# Antibody Fv design review: a bacterial transposase

The target is a bacterial transposase.

Target sequence: MLEPFIEQKSRQLIYYLSRFLRGRLPYRELHLFVWDTLEEWSHFRVRSWRPETLREQVFWHLLYQIEYWSEPELKQNLKVRRELRYCLRFLHGYGQIPSYCVGVRP

Starting antibody Fv: VH: QVQLVQSGAEVKKPGASVKVSCKASGYDFEYYFIHWVRQAPGQGLEWMGWIYPVTGRTNYAQKVQGRVTMTADTSTSTAYMDLRSLRSDDTAVYYCARAKLLQYKLVWGQGTTVTVSS VL: DIVMTQTPLSLSVTPGQPASISCKSSQSLDPPSSEASFYWYLQKPGQPPQLLIYEASNRASGVPDRFSGSGSGTDFTLKISRVEAEDVGIYYCMQALNLLVTFGQGTKVEIK

Predicted starting complex, target first:
């Protein structure tokens, strides 16, 4: 079930990424969440596919960004961190989506 | 700067075991998959499996299932592939290669020649 | 398992002429809305394989623009617009869609 999966994982992403950005979650725990999410996703079979919603695009973008950047960059690069926070605020229900925050299903 | 350096060539008899090492440098070792791929003389590339060092999880190709063990030592940034019950058709160059979960751009080690002779 | 089938298995090409290699997968490699999990590698004599094309059509860093990849679903093509002596080797397609890696049989490219 696509929509419950994205909604559940989005809530978890908000929790894990927010805590990581505030220095209250080890990188290993954030990484394992991403890995678990993508492993669960890989078990989805044929998907009759609606286009991604805007929230889903932001969700996938955030997963890709966490995977793309190294731990030191995620902890210390101010531009990366700022952009992650903007996308995260939108996912939480606040703010406007930045134009760069566009992800697709893997 | 990313570098995978493998152990030296090995000559083994049928029925023996071989353990190939792959020492990684230039990146965060435990957060990248290590794949093992072999190539018999004059043949194509054959995927053997992967290990994900951060979790210790492995996945082995069916052809080698039951004869292979892949391990990783995060304290030394070294991955190992142990192949047991060697046969003459296990003669090959064995490669390690790293990849991220979403980016299968493999970066390869130099290869380790294993010769199994009767 | 996904089977990758390359054609031809061998090419003999006059320098400066184009070359084309086909790779077909037994299952679609397209995720629902993203780029294919499909790659081309070149193995030059005596060397480990090196990445040429990732996600079907993107050239890896340092790869000349005479190399181009295309295709989607089950049918993929590598083209070399003008073959040079340094392009000699064995070309492999690779898929990684299901967390399992499968290579094609390889295509040996030689100069006439």
């Amino acid at each position: 079930m696509l929509e419950p999966f994205i909604e559940q994982k989005s809530r978890q992403l908000i929790y894990y990424l927010s805590r990581f950005l505030r220095g209250r979650l080890p990188y290993r725990e954030l990484h394992l969440f991403v890995w678990d999410t993508l492993e669960e996703w890989s078990h989805f079979r044929v998907r009759s596919w609606r286009p991604e919603t805007l929230r889903e695009q932001v969700f996938w973008h955030l997963l890709y960004q966490i995977e793309y950047w190294s731990e030191p960059e995620l902890k210390q690069n101010l531009k990366v961190r700022r952009e992650l926070r903007y996308c995260l605020r939108f996912l939480h229900g606040y703010g406007q989506i930045p134009s760069y925050c566009v992800g697709v299903r893997p | 700067q990313v570098q995978l350096v493998q152990s030296g060539a090995e000559v083994k008899k049928p029925g023996a075991s071989v353990k190939v090492s792959c020492k990684a440098s230039g990146y965060d070792f435990e957060y990248y998959f290590i794949h093992w791929v072999r190539q018999a003389p004059g043949q194509g590339l054959e995927w053997m499996g992967w290990i994900y060092p951060v979790t210790g999880r492995t996945n082995y190709a069916q052809k080698v299932q039951g004869r292979v063990t892949m391990t990783a030592d995060t304290s030394t940034s070294t991955a190992y592939m142990d192949l047991r019950s060697l046969r003459s058709d296990d003669t090959a160059v064995y490669y390690c290669a790293r990849a991220k979960l979403l980016q299968y751009k493999l970066v390869w080690g130099q290869g380790t020649t294993v010769t199994v002779s009767s | 398992d996904i089977v990758m089938t390359q054609t031809p298995l061998s090419l003999s090409v006059t320098p400066g002429q184009p070359a084309s290699i086909s790779c077909k997968s037994s299952q679609s490699l397209d995720p629902p809305s993203s780029e294919a999990s499909f790659y081309w590698y070149l193995q030059k004599p005596g060397q480990p394989p090196q990445l040429l094309i990732y996600e079907a059509s993107n050239r890896a860093s340092g790869v000349p623009d005479r190399f181009s990849g295309s295709g989607s679903g089950t049918d993929f093509t590598l083209k070399i617009s003008r073959v040079e002596a340094e392009d000699v080797g064995i070309y492999y397609c690779m898929q990684a869609l299901n967390l399992l890696v499968t290579f094609g049989q390889g295509t040996k490219v030689e100069i006439k």

All structures and binding effects described here come from computation, not from measurement.

## Around target Arg28 and Trp35

The first mutant carries heavy-chain Glu30→Tyr in CDR-H1 (numbering is sequential along each chain), and predicted binding is reduced. Glu30 forms a salt bridge with target Arg28, which a neutral tyrosine cannot reproduce. The mutant has no reliable modelled pose, so the lost charge pair is a likely explanation only. The starting design remains the running best.

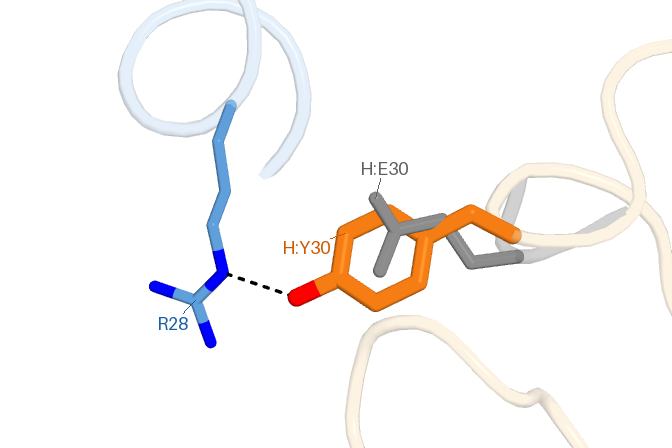
Heavy-chain Glu30→Tyr beside target Arg28, with the old side chain in gray, the new one in orange and the target in blue. These views use one predicted model apiece and draw its polar contacts as dashes; the text follows the consensus of the predictions, so the two can differ.

Heavy-chain Leu101→Asn, in CDR-H3, scores below the running best. The leucine lies against target Trp35 and Leu38, while its backbone hydrogen-bonds to target Glu67. The asparagine version cannot be placed with confidence, but a polar amide is plausibly a poor partner for this nonpolar helical surface. Leu101 stays.

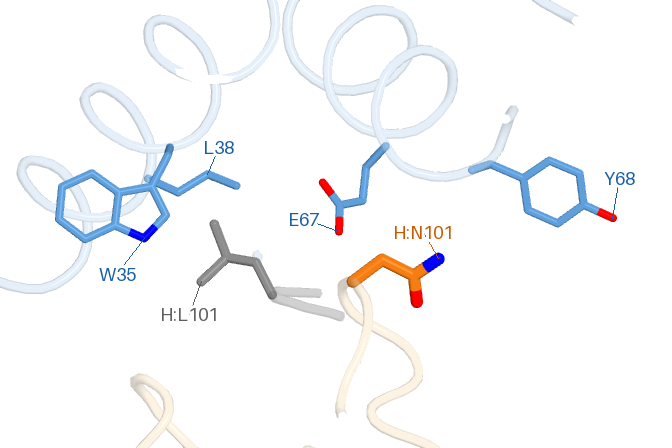
Heavy-chain Leu101→Asn, laid onto the earlier design's pose, with target Trp35, Leu38, Glu67 and Tyr68.

With heavy-chain Val54→Leu in CDR-H2 and light-chain Ser33→Gln in CDR-L1, predicted binding is improved. Leu54 keeps valine's contacts with target Arg28 and Leu32, though not the backbone hydrogen bond to Arg28. Where Ser33 hydrogen-bonds to target Glu52, the longer Gln33 bonds to that residue's backbone and rests against target Pro51. Elsewhere, heavy-chain Leu101 gains contact with target His31, heavy-chain Leu102 with target Leu63, and light-chain Glu35 with target Val104. The fit seems closer overall, although neither mutation can be credited alone. Both enter the running best.

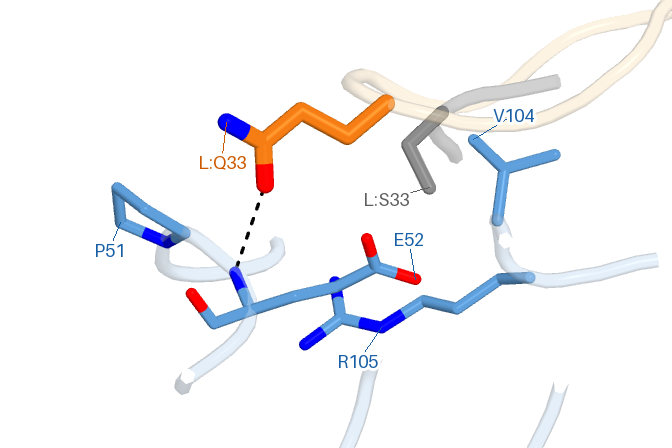
Light-chain Ser33→Gln with target Pro51, Glu52, Val104 and Arg105.

Combining heavy-chain Tyr31→Asn in CDR-H1 with heavy-chain Leu54→Lys makes the modelled interaction much weaker. In the running best, Tyr31 lies across target Tyr27, Arg28 and His31 and makes a backbone hydrogen bond to that histidine, while Leu54 covers target Arg28 and Leu32. No dependable pose emerges for the mutant. Asparagine lacks the broad ring and lysine would bring positive charge near Arg28, so either could be responsible. Neither is kept.

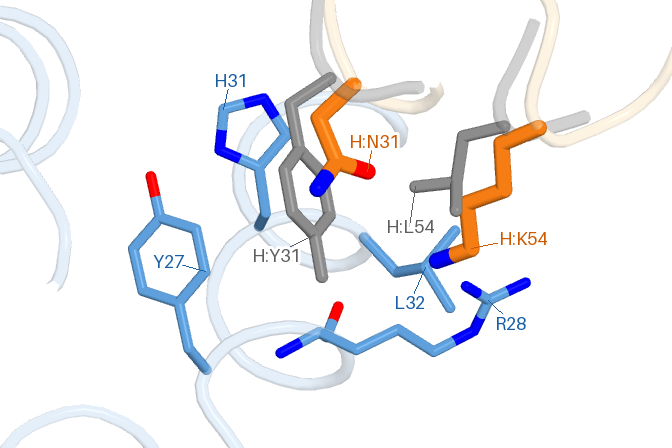
Heavy-chain Tyr31→Asn and Leu54→Lys, laid onto the earlier design's pose, with target Tyr27, Arg28, His31 and Leu32.

## The heavy chain at target Glu67 and His31

The pair heavy-chain Asp28→Arg (CDR-H1) and heavy-chain Lys100→Arg (CDR-H3) is predicted to be very harmful. Asp28 sits near the like charge of target Glu71, and Lys100 only grazes target Glu67 and Tyr68. Arginines might seem well suited to these acidic neighbours, yet the mutant cannot be placed reliably. The contacts do not explain the loss, and the pair is dropped.

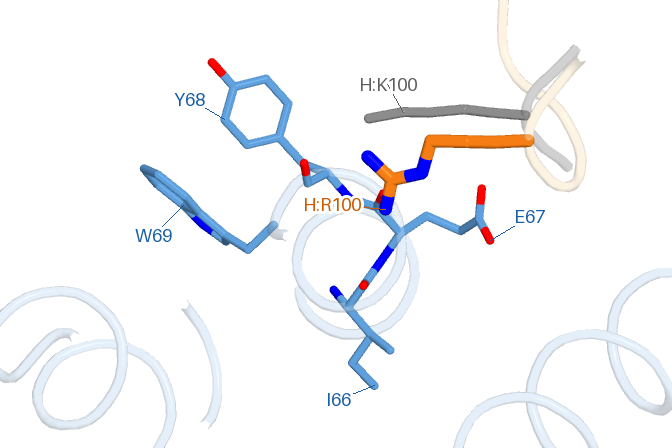
Heavy-chain Lys100→Arg, laid onto the earlier design's pose, with target Ile66, Glu67, Tyr68 and Trp69.

A mutant with heavy-chain Lys100→Val and light-chain Gln27→Leu (CDR-L1) scores far below the running best. Both original residues make only glancing contact, Lys100 with target Glu67 and Tyr68, and Gln27 with target Arg47. Where their hydrophobic replacements would sit is uncertain. Lysine may matter more than its contacts suggest, perhaps for loop shape, but each mutant that replaces it also changes another position. Both original residues stay.

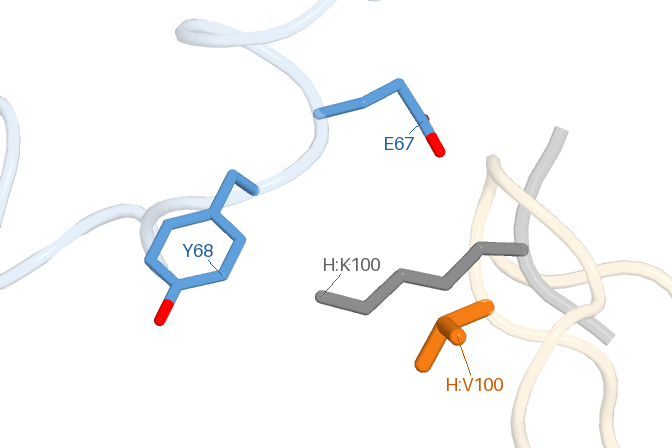
Heavy-chain Lys100→Val, laid onto the earlier design's pose, with target Glu67 and Tyr68.

Heavy-chain Tyr52→Phe, in CDR-H2, sharply reduces predicted binding. Tyr52 hydrogen-bonds to target His31 and sets its ring against target Trp35. Phenylalanine lacks only the hydroxyl, which suggests that the hydrogen bond is important, although there is no trustworthy mutant pose to confirm it. The tyrosine is retained.

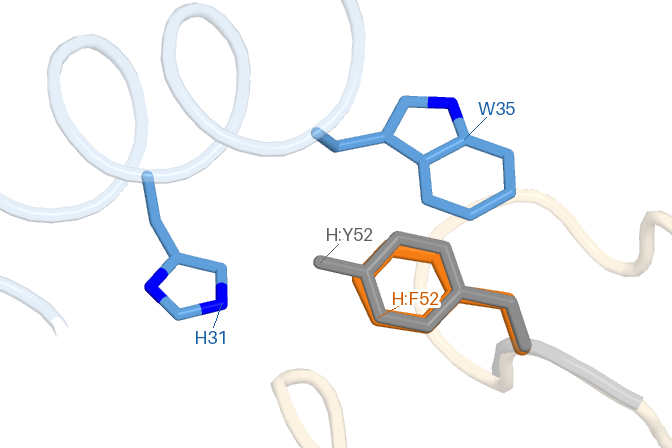
Heavy-chain Tyr52→Phe, laid onto the earlier design's pose, with target His31 and Trp35.

With heavy-chain Leu102→Ile in CDR-H3, the modelled interaction gets weaker. Leu102 nestles among target Leu38, Leu63, Tyr64, Glu67 and Pro106. Isoleucine keeps the helical contacts but loses Pro106, a loop residue. Since the two side chains are equal in size and similarly hydrophobic, the cost probably comes from branching closer to the backbone. The running best keeps leucine.

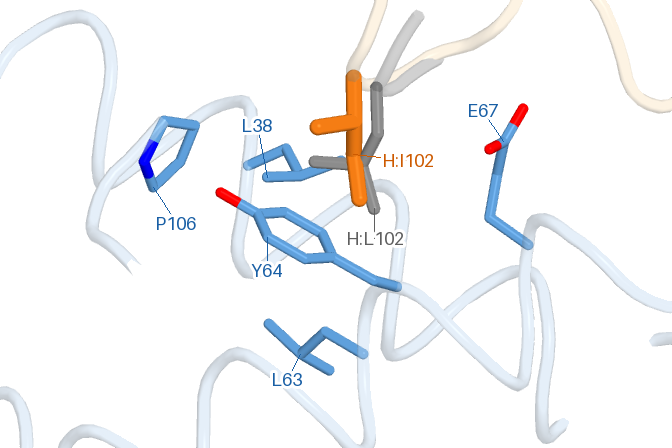
Heavy-chain Leu102→Ile with target Leu38, Leu63, Tyr64, Glu67 and Pro106.

Heavy-chain Tyr52→Arg is predicted to be strongly harmful. Tyrosine's contacts with target His31 and Trp35 give way to an uncertain pose. Arginine can donate hydrogen bonds and stack on tryptophan, but it is charged, flexible and differently shaped. Taken with the phenylalanine result, this suggests that the site needs the ring and the hydroxyl together. Tyr52 stays.

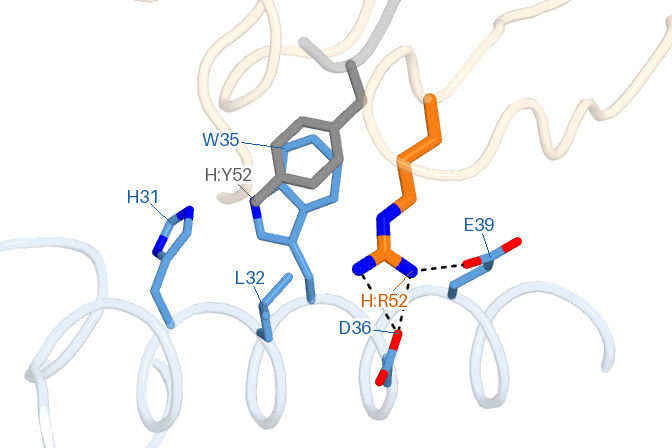
Heavy-chain Tyr52→Arg with target His31, Leu32, Trp35, Asp36 and Glu39.

## The surroundings of target Trp35

Heavy-chain Arg57→Ser, in CDR-H2, scores far above the running best. Arg57 leans on target Trp35 and forms a salt bridge with target Glu39, whereas serine merely brushes Trp35. These contacts do not account for the gain. One possibility is that a small side chain lets the neighbouring residues settle around the tryptophan more easily, outweighing the salt bridge. Ser57 is carried forward.

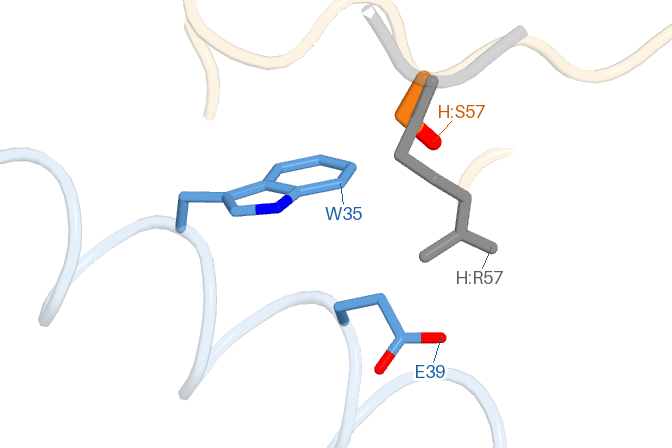
Heavy-chain Arg57→Ser with target Trp35 and Glu39.

When heavy-chain Ser57→Leu is paired with light-chain Gln33→Ile, predicted binding is greatly reduced. In the current running best, Ser57 lightly touches target Trp35, and Gln33 now just reaches target Arg105. The mutant has no well-defined placement. Renewed bulk at heavy-chain position 57 could be the cause, as could the loss of a polar amide beside the target's loops. Both mutations are discarded.

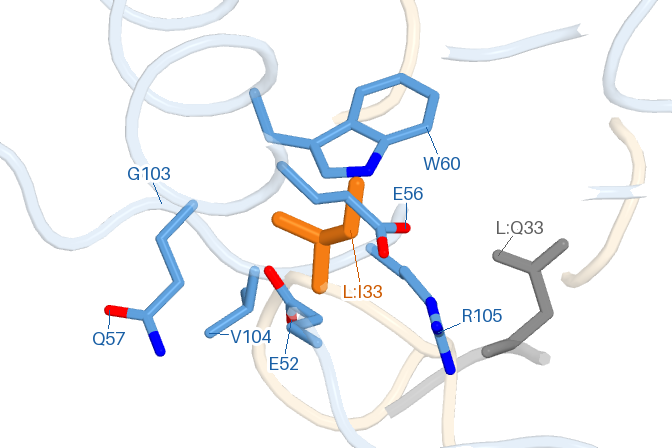
Light-chain Gln33→Ile, laid onto the earlier design's pose, with target Glu52, Glu56, Gln57, Trp60, Gly103, Val104 and Arg105.

Heavy-chain Phe33→Arg in CDR-H1, together with light-chain Asn98→Asp in CDR-L3, leaves the modelled interaction far weaker. Phe33 rests on target Trp35 and Asn98 on target Ser42, and the new contacts cannot be read with confidence. Each mutation puts a charge against an uncharged partner, where shedding water may be costly. Their effects cannot be separated, and neither is adopted.

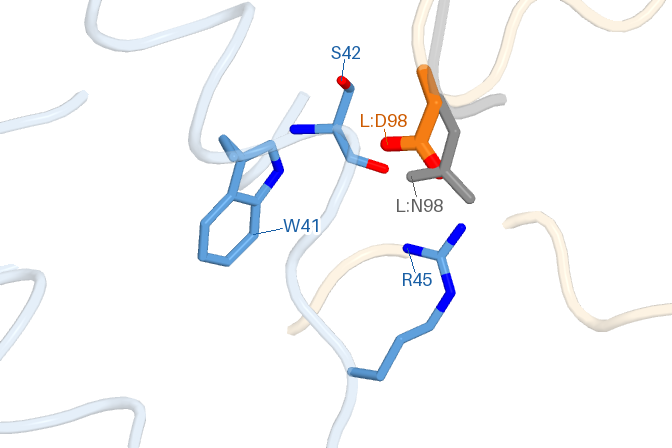
Light-chain Asn98→Asp, laid onto the earlier design's pose, with target Trp41, Ser42 and Arg45.

With heavy-chain Phe33→Leu, predicted binding is essentially unchanged. Leucine meets target Trp35 as phenylalanine does, and heavy-chain Lys100 gains a hydrogen bond to the backbone of target Tyr68. A hydrophobic side chain appears sufficient here, even without a ring. The running best keeps Phe33.

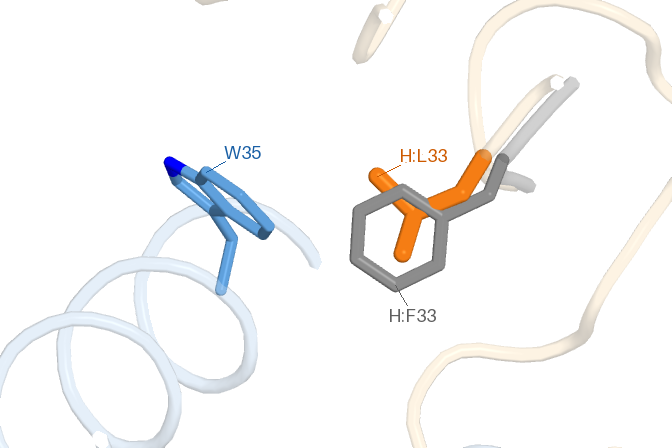
Heavy-chain Phe33→Leu with target Trp35.

## CDR-H3 and the light chain beside the target loops

The heavy-chain Leu102→Val mutant scores far below the running best. Valine still touches target Leu38 and Tyr64 but no longer reaches Leu63, Glu67 or Pro106. Heavy-chain Asp28 also ceases to lie near target Glu71, but any relief of repulsion evidently does not compensate. The order of leucine, then isoleucine, then valine suggests that this pocket rewards both reach and shape. Leu102 is retained.

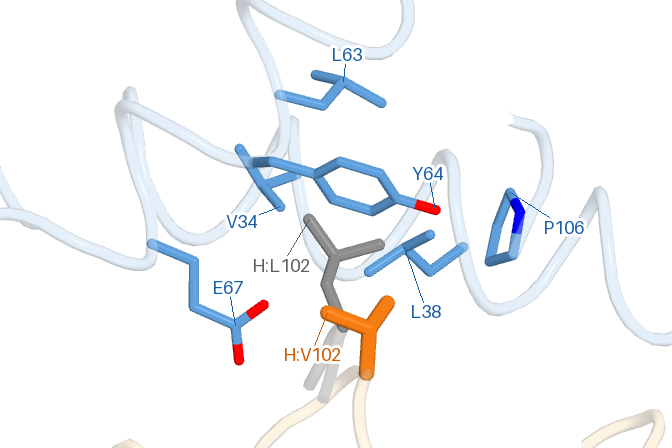
Heavy-chain Leu102→Val with target Val34, Leu38, Leu63, Tyr64, Glu67 and Pro106.

Light-chain Pro31→Ser, in CDR-L1, is predicted to be harmful. The proline ring lies against target Trp49, while serine finds no consistent partner, and light-chain Asn98 loses its contact with target Ser42. Proline probably contributes both a nonpolar surface for the tryptophan and a restraint on the loop's shape, and it stays.

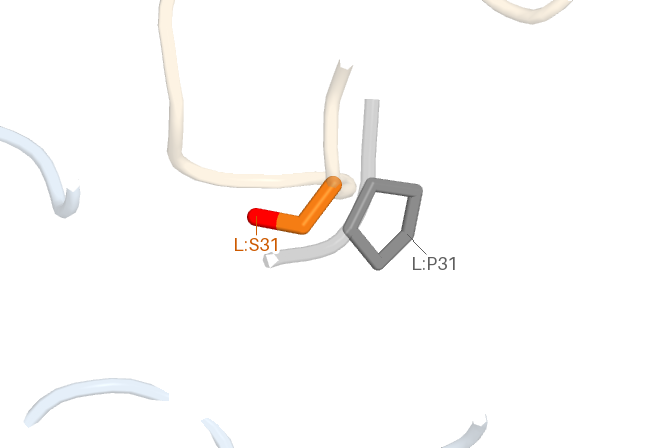
Light-chain Pro31→Ser, with the old binder laid onto the new pose and no target residue close enough to be drawn.

With light-chain Asp30→Pro, also in CDR-L1, the modelled interaction gets stronger. Asp30 has no lasting contact with the target, whereas Pro30 takes over the contact with target Trp49 from light-chain Pro31. Further along, light-chain Pro32 now meets target Val104, and light-chain Gln33 settles against target Arg105. Proline rings pair well with aromatic faces, and the added stiffness may help align the loop. This mutant becomes the running best.

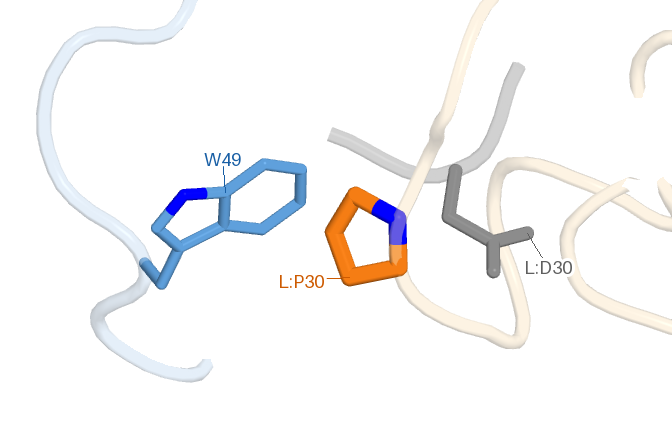
Light-chain Asp30→Pro with target Trp49.

Heavy-chain Tyr31→His combined with light-chain Asn98→His greatly reduces predicted binding. Tyr31 spans target Tyr27, Arg28 and His31, but its replacement touches only target His31. Light-chain His98 keeps asparagine's contact with target Ser42, adds target Trp41, Phe44 and Trp49, and hydrogen-bonds to the backbones of Trp41 and Phe44. Heavy-chain Ser57 also gains a hydrogen bond to target Glu39, and light-chain Leu99 reaches target Leu38.

Against these gains, heavy-chain Glu30 loses its salt bridge with target Arg28, and heavy-chain Leu101 loses both its contact with target His31 and its backbone hydrogen bond to target Glu67. The added contacts apparently do not make up for the disturbed heavy-chain core, though neither mutation can be blamed alone. The pair is not kept.

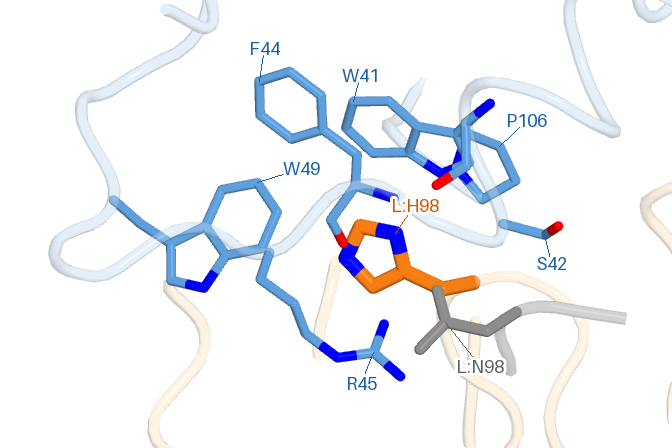
Light-chain Asn98→His with target Trp41, Ser42, Phe44, Arg45, Trp49 and Pro106.

## The whole interface

The best design overall carries heavy-chain Val54→Leu and Arg57→Ser with light-chain Asp30→Pro and Ser33→Gln. Its predicted binding is greatly improved over the start, and its interface is modelled with confidence.

Final design: VH: QVQLVQSGAEVKKPGASVKVSCKASGYDFEYYFIHWVRQAPGQGLEWMGWIYPLTGSTNYAQKVQGRVTMTADTSTSTAYMDLRSLRSDDTAVYYCARAKLLQYKLVWGQGTTVTVSS VL: DIVMTQTPLSLSVTPGQPASISCKSSQSLPPPQSEASFYWYLQKPGQPPQLLIYEASNRASGVPDRFSGSGSGTDFTLKISRVEAEDVGIYYCMQALNLLVTFGQGTKVEIK

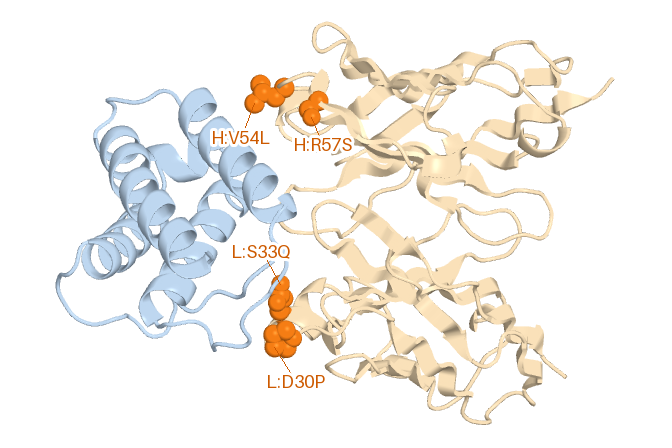
The whole final complex, with the target in pale blue, the binder in pale orange and the side chains that differ from the start as orange spheres.

The predictions favor a hydrophobic core against the target's helices. Heavy-chain Leu101 covers target His31, Trp35 and Leu38, heavy-chain Leu102 fits among target Leu38, Leu63, Tyr64 and Pro106, and both make backbone hydrogen bonds to target Glu67. Leucine is preferred over asparagine at the first position and over the β-branched isoleucine and valine at the second. Heavy-chain position 52 calls for tyrosine, with its hydrogen bond to target His31, while heavy-chain position 33 accepts phenylalanine or leucine against target Trp35.

Around that core, the predictions favor acidic heavy-chain Glu30 opposite target Arg28, a small serine at heavy-chain position 57, and prolines at light-chain positions 30 and 31 near target Trp49. Heavy-chain Tyr31, Leu54 and Lys100 and light-chain Gln33 and Asn98 are reasonable to keep, although the evidence for them comes only from paired mutations.

The predictions argue against making the core leucines polar or shorter, removing the hydroxyl of heavy-chain Tyr52, and gaining contacts at the edge at the expense of the core. Salt bridges need to be judged individually: the modelled interaction is stronger with the glutamate that pairs with target Arg28, and much stronger without the arginine that pairs with target Glu39.